User: The target is deoxynucleoside kinase from Thermotogota: MGKMIVFAGNVGSGKTTIARALADALGFEIHFESVSDNPFLEDFYHNQRKWAYHLQTFFLIHRFTALKEAMEKGSNIVFDRSIYEDAEIFARNLYETGKMEKREFETYLDMFYSMIKYIPHPDLLVFIDADIDTILARIRKRGRNMELEVPIAYWQQLANLYDSWISRYDYSPVYRIDAKFVDIERYPDHLDKIVSDVKRILKI

The starting nanobody, numbered sequentially, is: QVQLVESGGGLVRTGGSLRLSCAASGSDFIILLVKWYRQAPGLQREWIATIISNGNKKYASSVEGRFTGSRENEETVYLYLNNLEPEDTAVYYCEVLLYGLYLPYWGQGTQVTVSS

Backbone model:
């Protein structure tokens, strides 16, 4: 029986770098989410309110299929992101910002919760915790005269969604990585600690 | 870390070519859609191209046949500018829609100057 690790973390948190490095160190496969075949992308760009439900439902089905196929393969695997974030963060955010109707979002969530009953839960959720101050500082440092298009309130809303979801998440152990203090590219011993901790949690 | 970088601008003679790139540098960014705009001095910003992650591409009539977009990978999109004319002189911007964030991001722009 294979072990499944699922990563989660806000955009800009450095999640994929750590996910790739952990998978390599453990000898696990890594799965990256594809977005290129969603037929609603242009419609969604032009009218998010009309098309958000369609876009997210297409992603939901494809994320479920990817998880199911990985489990049937039976290998040890790291998911860089997964169906859980698509539903609990991205779709929920679209609803809370007025891009989905209540009945669309409730139907979407019913589909999500029904679908995840048919797959094993992850063995571990690795959460890359990057507070808004850390994200904004990194954006400002790299983008000296760059115009910031994303309001601070929007970043705070995403951070609140992650905090709320992680507090409710009970499908597996959660391993938190504080992005403020972790930089595995500069400090290789940060990765060593992560690998050791993960092995201990997974009893491998 | 979010990093949007337009590059590839410069000075070129009439009839010349340039390749612009729009890259979302970082470990966890996926571009859903890129829109290219340009702004000449004293004029309003003009849409010129849309490149979608599913392969679909659209162009403004002013550049159709001369400009071609392509997606290199999930983090990088190119815009090839061919048969450039002095009227193409402008600052070129990319606007990206990122998976999960679902708000547009703008780059700083890259200057294209076409001499007679």
């Amino acid at each position: 029986m294979g072990k499944m690790i699922v990563f989660a973390g806000n955009v800009g948190s450095g999640k994929t770098t750590i996910a790739r490095a952990l998978a390599d160190a453990l000898g696990f496969e890594i799965h990256f989410e594809s977005v290129s075949d969603n037929p609603f992308l242009e419609d969604f760009y032009h009218n998010q309110r009309k098309w958000a439900y369609h876009l997210q439902t297409f992603f939901l089905i494809h994320r479920f299929t990817a998880l199911k196929e990985a489990m049937e393969k039976g290998s040890n695997i790291v998911f860089d992101r997964s169906i859980y974030e698509d539903a609990e963060i991205f779709a929920r955010n679209l609803y809370e910002t007025g891009k989905m109707e209540k009945r669309e979002f409730e139907t979407y969530l019913d589909m999500f919760y029904s679908m995840i009953k048919y797959i094993p839960h992850p063995d571990l959720l690795v959460f890359i915790d990057a507070d808004i101050d850390t994200i904004l500082a990194r954006i400002r440092k790299r983008g000296r005269n760059m115009e910031l298009e994303v309001p601070i309130a929007y970043w705070q809303q995403l951070a609140n969604l992650y905090d709320s979801w992680i507090s409710r998440y009970d499908y597996s152990p959660v391993y938190r990585i504080d992005a403020k203090f972790v930089d595995i590219e500069r400090y290789p011993d940060h990765l060593d600690k992560i690998v050791s901790d993960v092995k201990r949690i997974l009893k491998i | 870390q979010v990093q949007l970088v337009e590059s590839g601008g410069g000075l070129v003679r009439t009839g010349g070519s340039l390749r612009l790139s729009c890259a979302a540098s970082g470990s966890d960014f996926i571009i859903l859609l890129v829109k290219w705009y340009r702004q000449a001095p004293g004029l309003q910003r003009e849409w010129i191209a849309t490149i979608i992650s599913n392969g679909n591409k659209k162009y403004a009539s002013s550049v159709e046949g001369r400009f071609t977009g392509s997606r290199e990978n999930e983090e990088t999109v190119y815009l090839y500018l061919n048969n450039l004319e002095p009227e193409d002189t402008a600052v070129y911007y990319c606007e990206v829609l990122l998976y999960g964030l679902y708000l547009p991001y703008w780059g700083q722009g890259t200057q294209v100057t076409v001499s007679s």

Expert: All structures and outcomes here are computed rather than measured, and real binding may differ.

User: The first trial combines D28S and Y102L. Binder Asp28 hydrogen-bonds to target Gly12, while binder Tyr102 lies against target Phe44, Leu55 and Leu94 and bonds to Gln48 and Gln56. What affinity change is expected?

Expert: A large predicted decrease. The model cannot place this binder reliably, so its contacts are unknown. Both side chains shrink and lose polar groups, and either could be responsible.

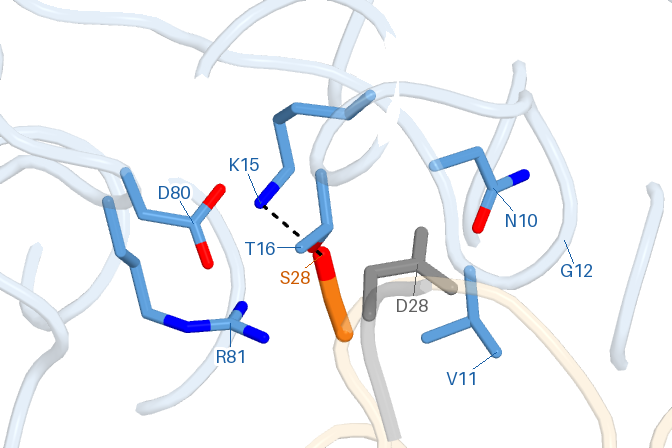
D28S near target Val11, Gly12 and Lys15, with the old side chain gray, the new one orange and target residues blue. These views use one predicted model apiece and draw its polar contacts as dashes; the description keeps to bonds found in a majority of the models.

User: Do I52M, K58R and Y105R improve predicted affinity? In CDR2, Ile52 touches target Leu41 and Glu42, and Lys58 pairs with that glutamate. In CDR3, Tyr105 touches target Val150.

Expert: No, predicted affinity is steady, and the baseline stays. Met52 keeps the same partners, Arg58 preserves the salt bridge, and Arg105 adds a bond to the target's Glu149 backbone. The CDR2 substitutions conserve their chemistry, which may explain the tie.

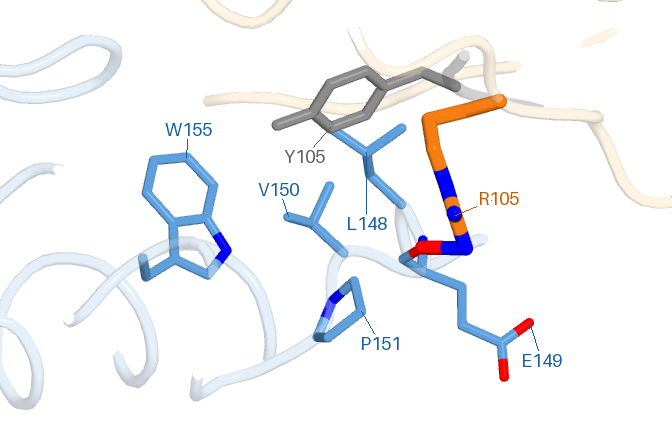
Y105R beside target Leu148, Glu149 and Val150.

User: Do S27D and Y99L damage the interface? Binder Ser27 bonds to target Thr17. Binder Tyr99 sits against target Val35, Phe59 and Phe90 and hydrogen-bonds to Arg63 and Asp86.

Expert: Yes, binding is predicted to suffer. Asp27 gains bonds around target Thr16 and Thr17, but Leu99 retains only target Phe59. Leucine probably lacks the reach and polar tip this pocket favors.

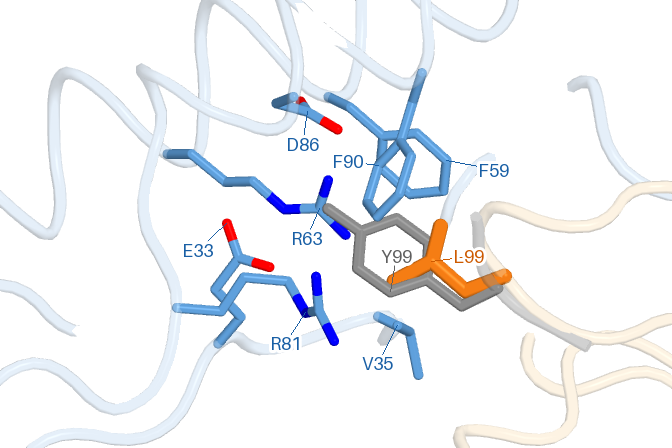
Y99L among target Phe59, Arg63, Asp86 and Phe90.

User: Is a variant with N54L and L101W predicted to bind worse? Binder Asn54 shares a backbone bond with target Ser36. Binder Leu101 touches target Val11 and Trp155, and its backbone bonds to Tyr154.

Expert: No, about equally in the prediction, so neither is kept. Trp101 additionally reaches target Val150, Pro151 and Leu158, while Leu54 loses its backbone bond. Gain and loss may cancel.

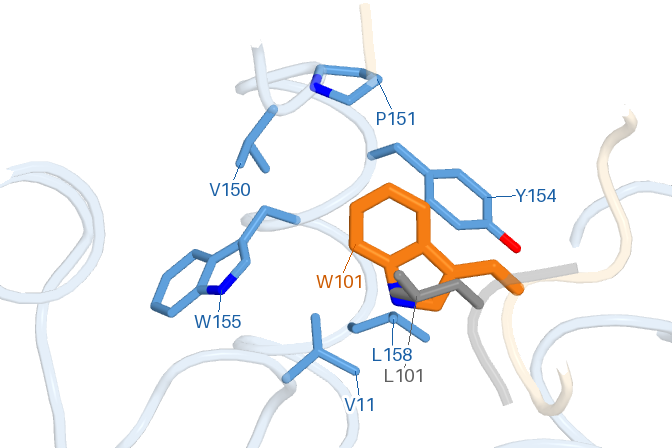
L101W near target Val11, Tyr154, Trp155 and Leu158.

User: What is expected from I30Y, L32M and I52S? In CDR1, Ile30 and Leu32 both touch target Val35. Binder Leu32 and Ile52 both meet target Leu41, and Ile52 also meets Glu42.

Expert: A predicted increase in affinity, making this the baseline. Tyr30 hydrogen-bonds to target Asp80, and flexible Met32 extends to target Leu55 and Phe59. Binder Ser52, Asn54 and Asn56 now bond to target Glu42, replacing its salt bridge. Deeper hydrophobic packing and new polar partners could both contribute.

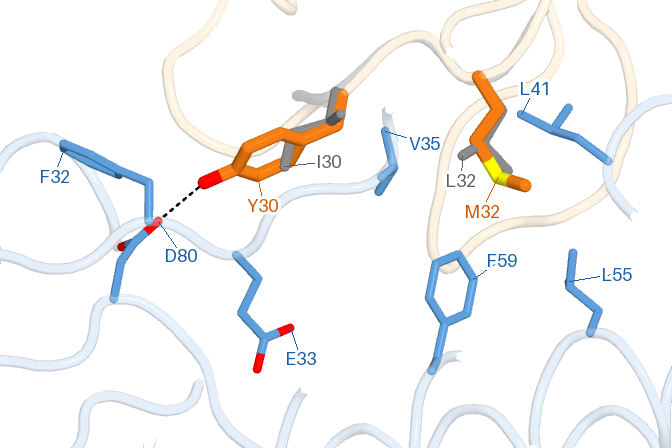
L32M and I30Y among target Val35, Leu55, Phe59 and Asp80.

User: Do M32L and G100D improve computed affinity? Binder Met32 lies among target Val35, Leu41, Leu55 and Phe59, while binder Gly100 only grazes target Phe90.

Expert: No, predicted affinity drops sharply, and no dependable binding arrangement emerges. The starting design accommodates Leu32, so suspicion falls on Asp100, which may force bulk and charge into a tight spot.

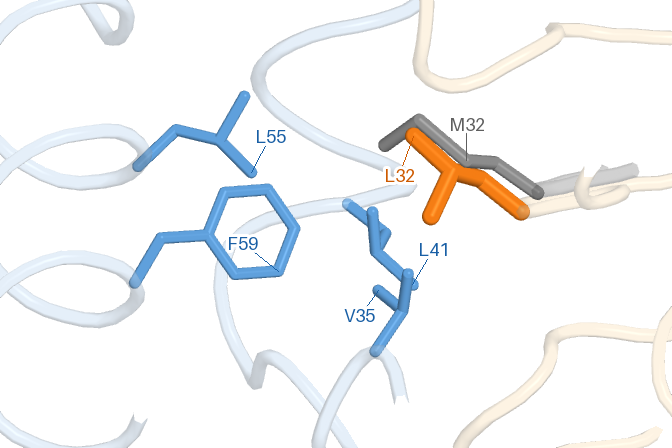
M32L near target Val35, Leu41, Leu55 and Phe59.

User: Do S53L and Y105K harm the interface? Binder Ser53 hydrogen-bonds to the target's Val35 backbone, and binder Tyr105 rests on target Leu148 and Val150.

Expert: Yes, modelled binding suffers badly. Leu53 touches target Ser36 but loses the bond, and three CDR2 hydrogen bonds to target Glu42 vanish. Lys105 makes the same contacts as the earlier arginine, so leucine disturbing CDR2 seems the likelier cause.

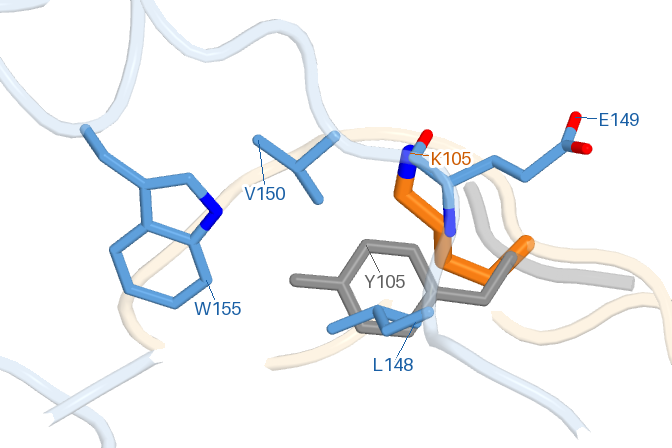
Y105K beside target Leu148, Glu149 and Val150.

User: Is the variant with G55K and Y102W expected to bind worse? Binder Gly55 has no consistent partner, and binder Tyr102 sits against target Phe44, Leu55 and Leu94, bonding to Gln48 and Gln56.

Expert: No, better by prediction, and both join the baseline. Trp102 lies against target Phe44, Phe90 and Leu94 and bonds to Gln48 and Asn93. Its larger ring plausibly fills this hydrophobic pocket better. Lys55 finds no lasting contact, though an indirect effect remains possible.

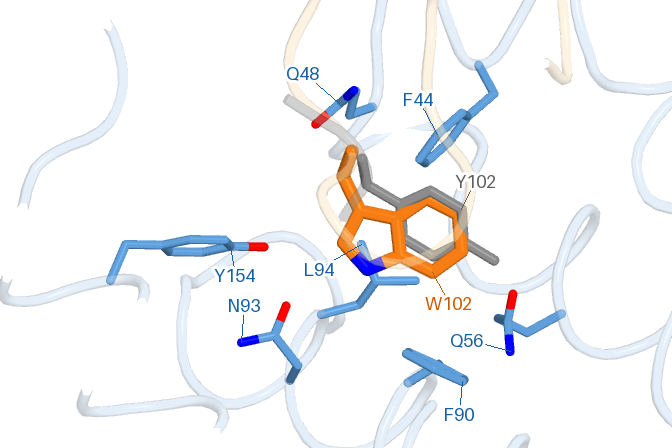
Y102W among target Phe44, Phe90, Asn93 and Leu94.

User: How are Y99T and Y105T expected to change affinity? Binder Tyr99 now contacts target Val35, Phe59, Arg81, Asp86 and Phe90, and binder Tyr105 touches target Met146 and Val150.

Expert: The model expects a decrease. Thr99 keeps only target Val35, and Thr105 touches only target Leu148. Threonine offers a hydroxyl but is probably too short to deliver it to target Asp86.

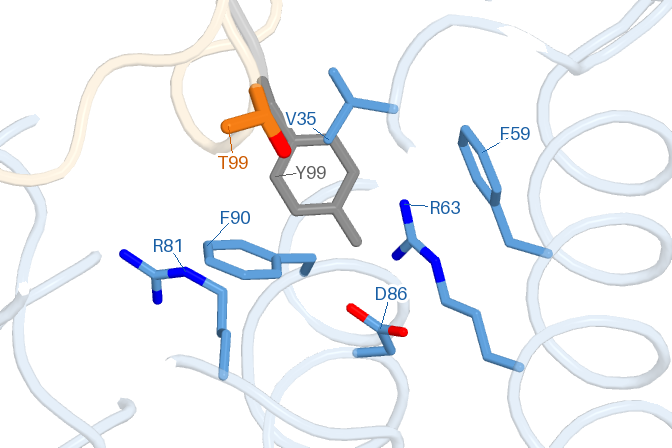
Y99T near target Val35, Phe59 and Asp86.

User: Do F29V, Y99L and L101F raise modelled affinity? Binder Phe29 touches target Val11, Gly12, Met146 and Trp155. Tyr99 occupies its pocket, and Leu101 meets target Val11, Tyr154 and Trp155.

Expert: No, predicted affinity falls. Val29 scarcely reaches the target, and Leu99 keeps only target Phe90. Phe101 gains target Val150 and Leu158, apparently too little to offset losing two aromatic rings.

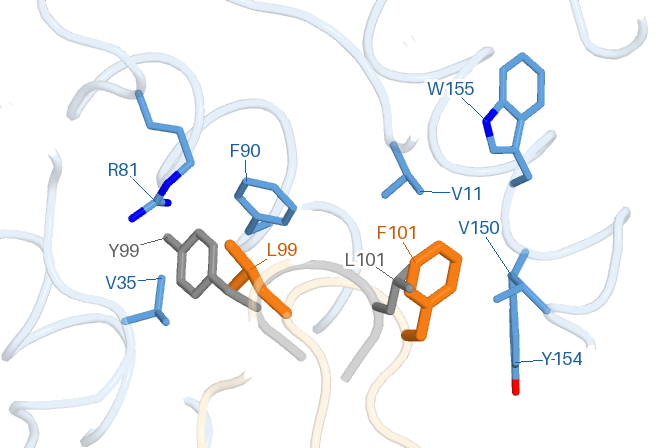
Y99L and L101F near target Val11, Phe90 and Tyr154.

User: Do Y99E and Y105W damage the interface? Binder Tyr99 bonds to target Asp86 amid Phe59 and Phe90, and binder Tyr105 touches target Met146 and Val150.

Expert: No, binding is predicted to hold, leaving the baseline unchanged. Glu99 touches target Phe90 and forms a salt bridge with Arg63, though close to the target's negative Glu33 and Asp86. That bridge may compensate for the missing ring. Trp105 only brushes target Leu148.

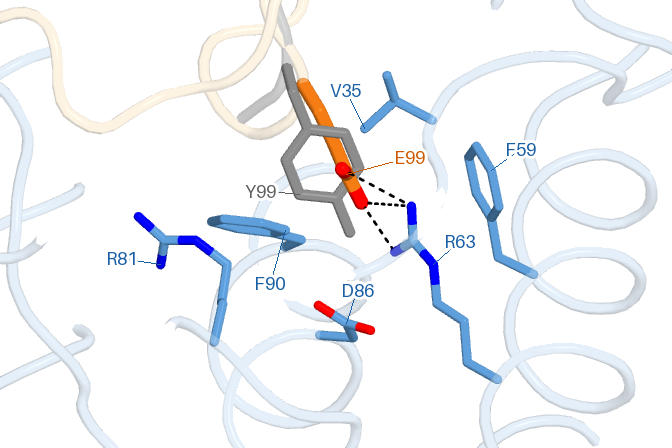
Y99E near target Arg63, Asp86 and Phe90.

User: Is a design with M32F and Y105M predicted to bind worse? Binder Met32 contacts target Val35, Leu41, Leu55 and Phe59, and Tyr105 still rests on target Met146 and Val150.

Expert: Yes, worse in the model. Phe32 keeps those partners and adds target Phe44, while Met105 touches target Leu148 and Val150. These contacts don't explain the drop. Binder Tyr30 loses target Thr16 and Arg81, so the rigid ring may displace CDR1.

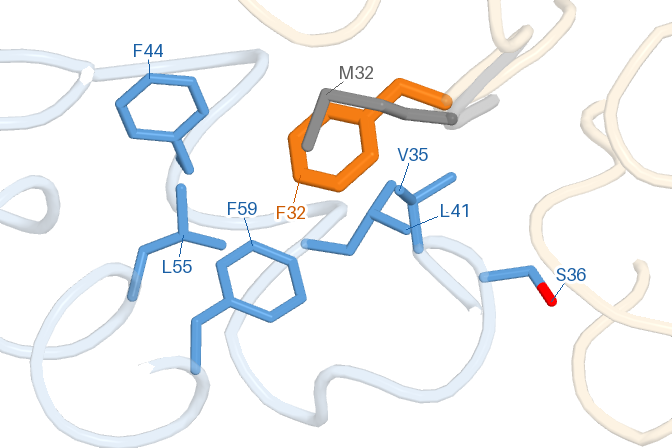
M32F among target Leu41, Phe44, Leu55 and Phe59.

User: What affinity change is expected for S53N and P104I? Binder Ser53 now hardly meets target Ser36, and binder Pro104 rests on target Tyr45.

Expert: An increase is predicted, and this becomes the baseline. Asn53 and binder Ser52 both hydrogen-bond to target Ser36, while Ile104 stays on target Tyr45. The longer polar side chain may secure CDR2, though removing proline could also help CDR3 settle.

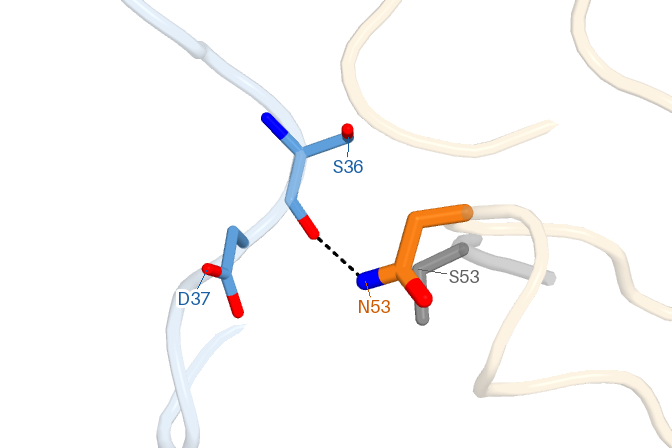
S53N beside target Ser36 and Asp37.

User: Do S27L and Y99D improve predicted affinity? Binder Ser27 bonds to the backbone of target Gly12 and Gly14. Binder Tyr99 fills its pocket, bonding to target Arg63 and Asp86.

Expert: No, computed affinity drops. Leu27 loses the bond to target Gly14. Asp99 pairs with target Arg81 but gives up Phe59, Arg63, Asp86 and Phe90. Being shorter than glutamate, it probably cannot span the pocket.

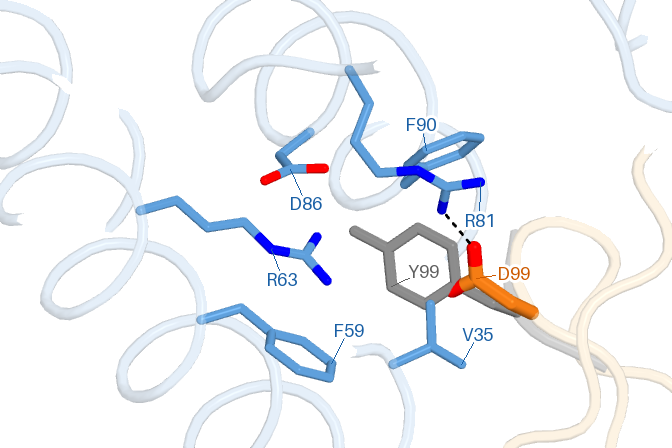
Y99D near target Arg63, Arg81 and Asp86.

User: Do G26V, I31L and L101E hurt the interface? Binder Gly26 and Ile31 just skim target Arg142 and Val35, respectively. Binder Leu101 touches target Val11 and Tyr154.

Expert: No, modelled binding holds, and the baseline stays. Val26 rests against target Arg142, and Leu31 remains marginal. Glu101 keeps the backbone bond to target Tyr154, which may explain why this position accepts such different side chains.

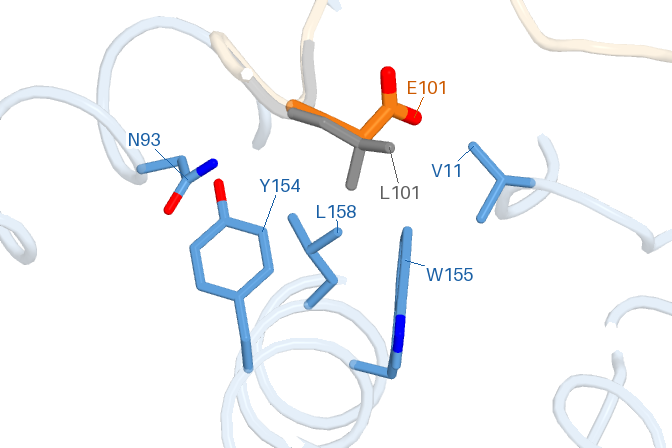
L101E near target Val11, Tyr154 and Trp155.

User: Which design is best overall, and what does this target want?

Expert: The best carries I30Y, L32M, I52S, S53N, G55K, Y102W and P104I. It has a confidently modelled interface and is predicted to bind far better than the start.

Its sequence is: QVQLVESGGGLVRTGGSLRLSCAASGSDFYIMLVKWYRQAPGLQREWIATISNNKNKKYASSVEGRFTGSRENEETVYLYLNNLEPEDTAVYYCEVLLYGLWLIYWGQGTQVTVSS

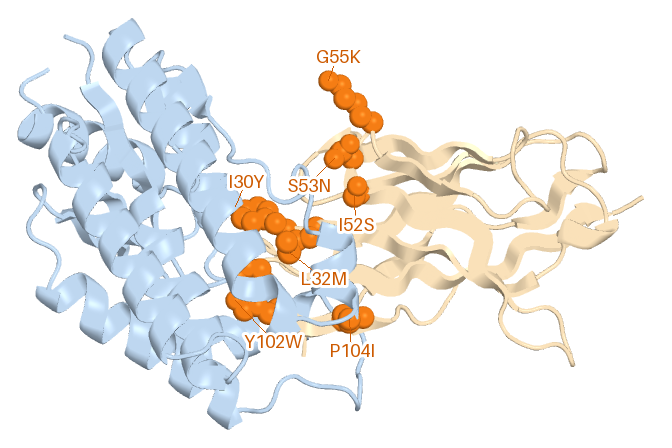
The final complex, with the target pale blue, the binder pale orange and side chains differing from the start as orange spheres.

The predictions favor large aromatics in the binder's CDR3: tryptophan at 102 against target Phe44, Phe90 and Leu94, and tyrosine at 99, combining packing with bonds to target Arg63 and Asp86. Glutamate is the only replacement tried at 99 that appears without a predicted loss.

In CDR1, they favor Asp28 bonding to the target's Ser13–Thr16 backbone, aromatic Phe29 against target Val11, Tyr30 reaching target Asp80, and flexible, hydrophobic Met32. In CDR2, they favor small polar residues at 52 and 53, facing target Ser36. Binder positions 101 and 105 appear more tolerant.

The predictions argue against short or purely aliphatic residues at 99, leucine at 53, aspartate at 100, phenylalanine at 32, and shrinking 28 and 102 together. Every trial combines substitutions, so these preferences for individual positions remain inferences.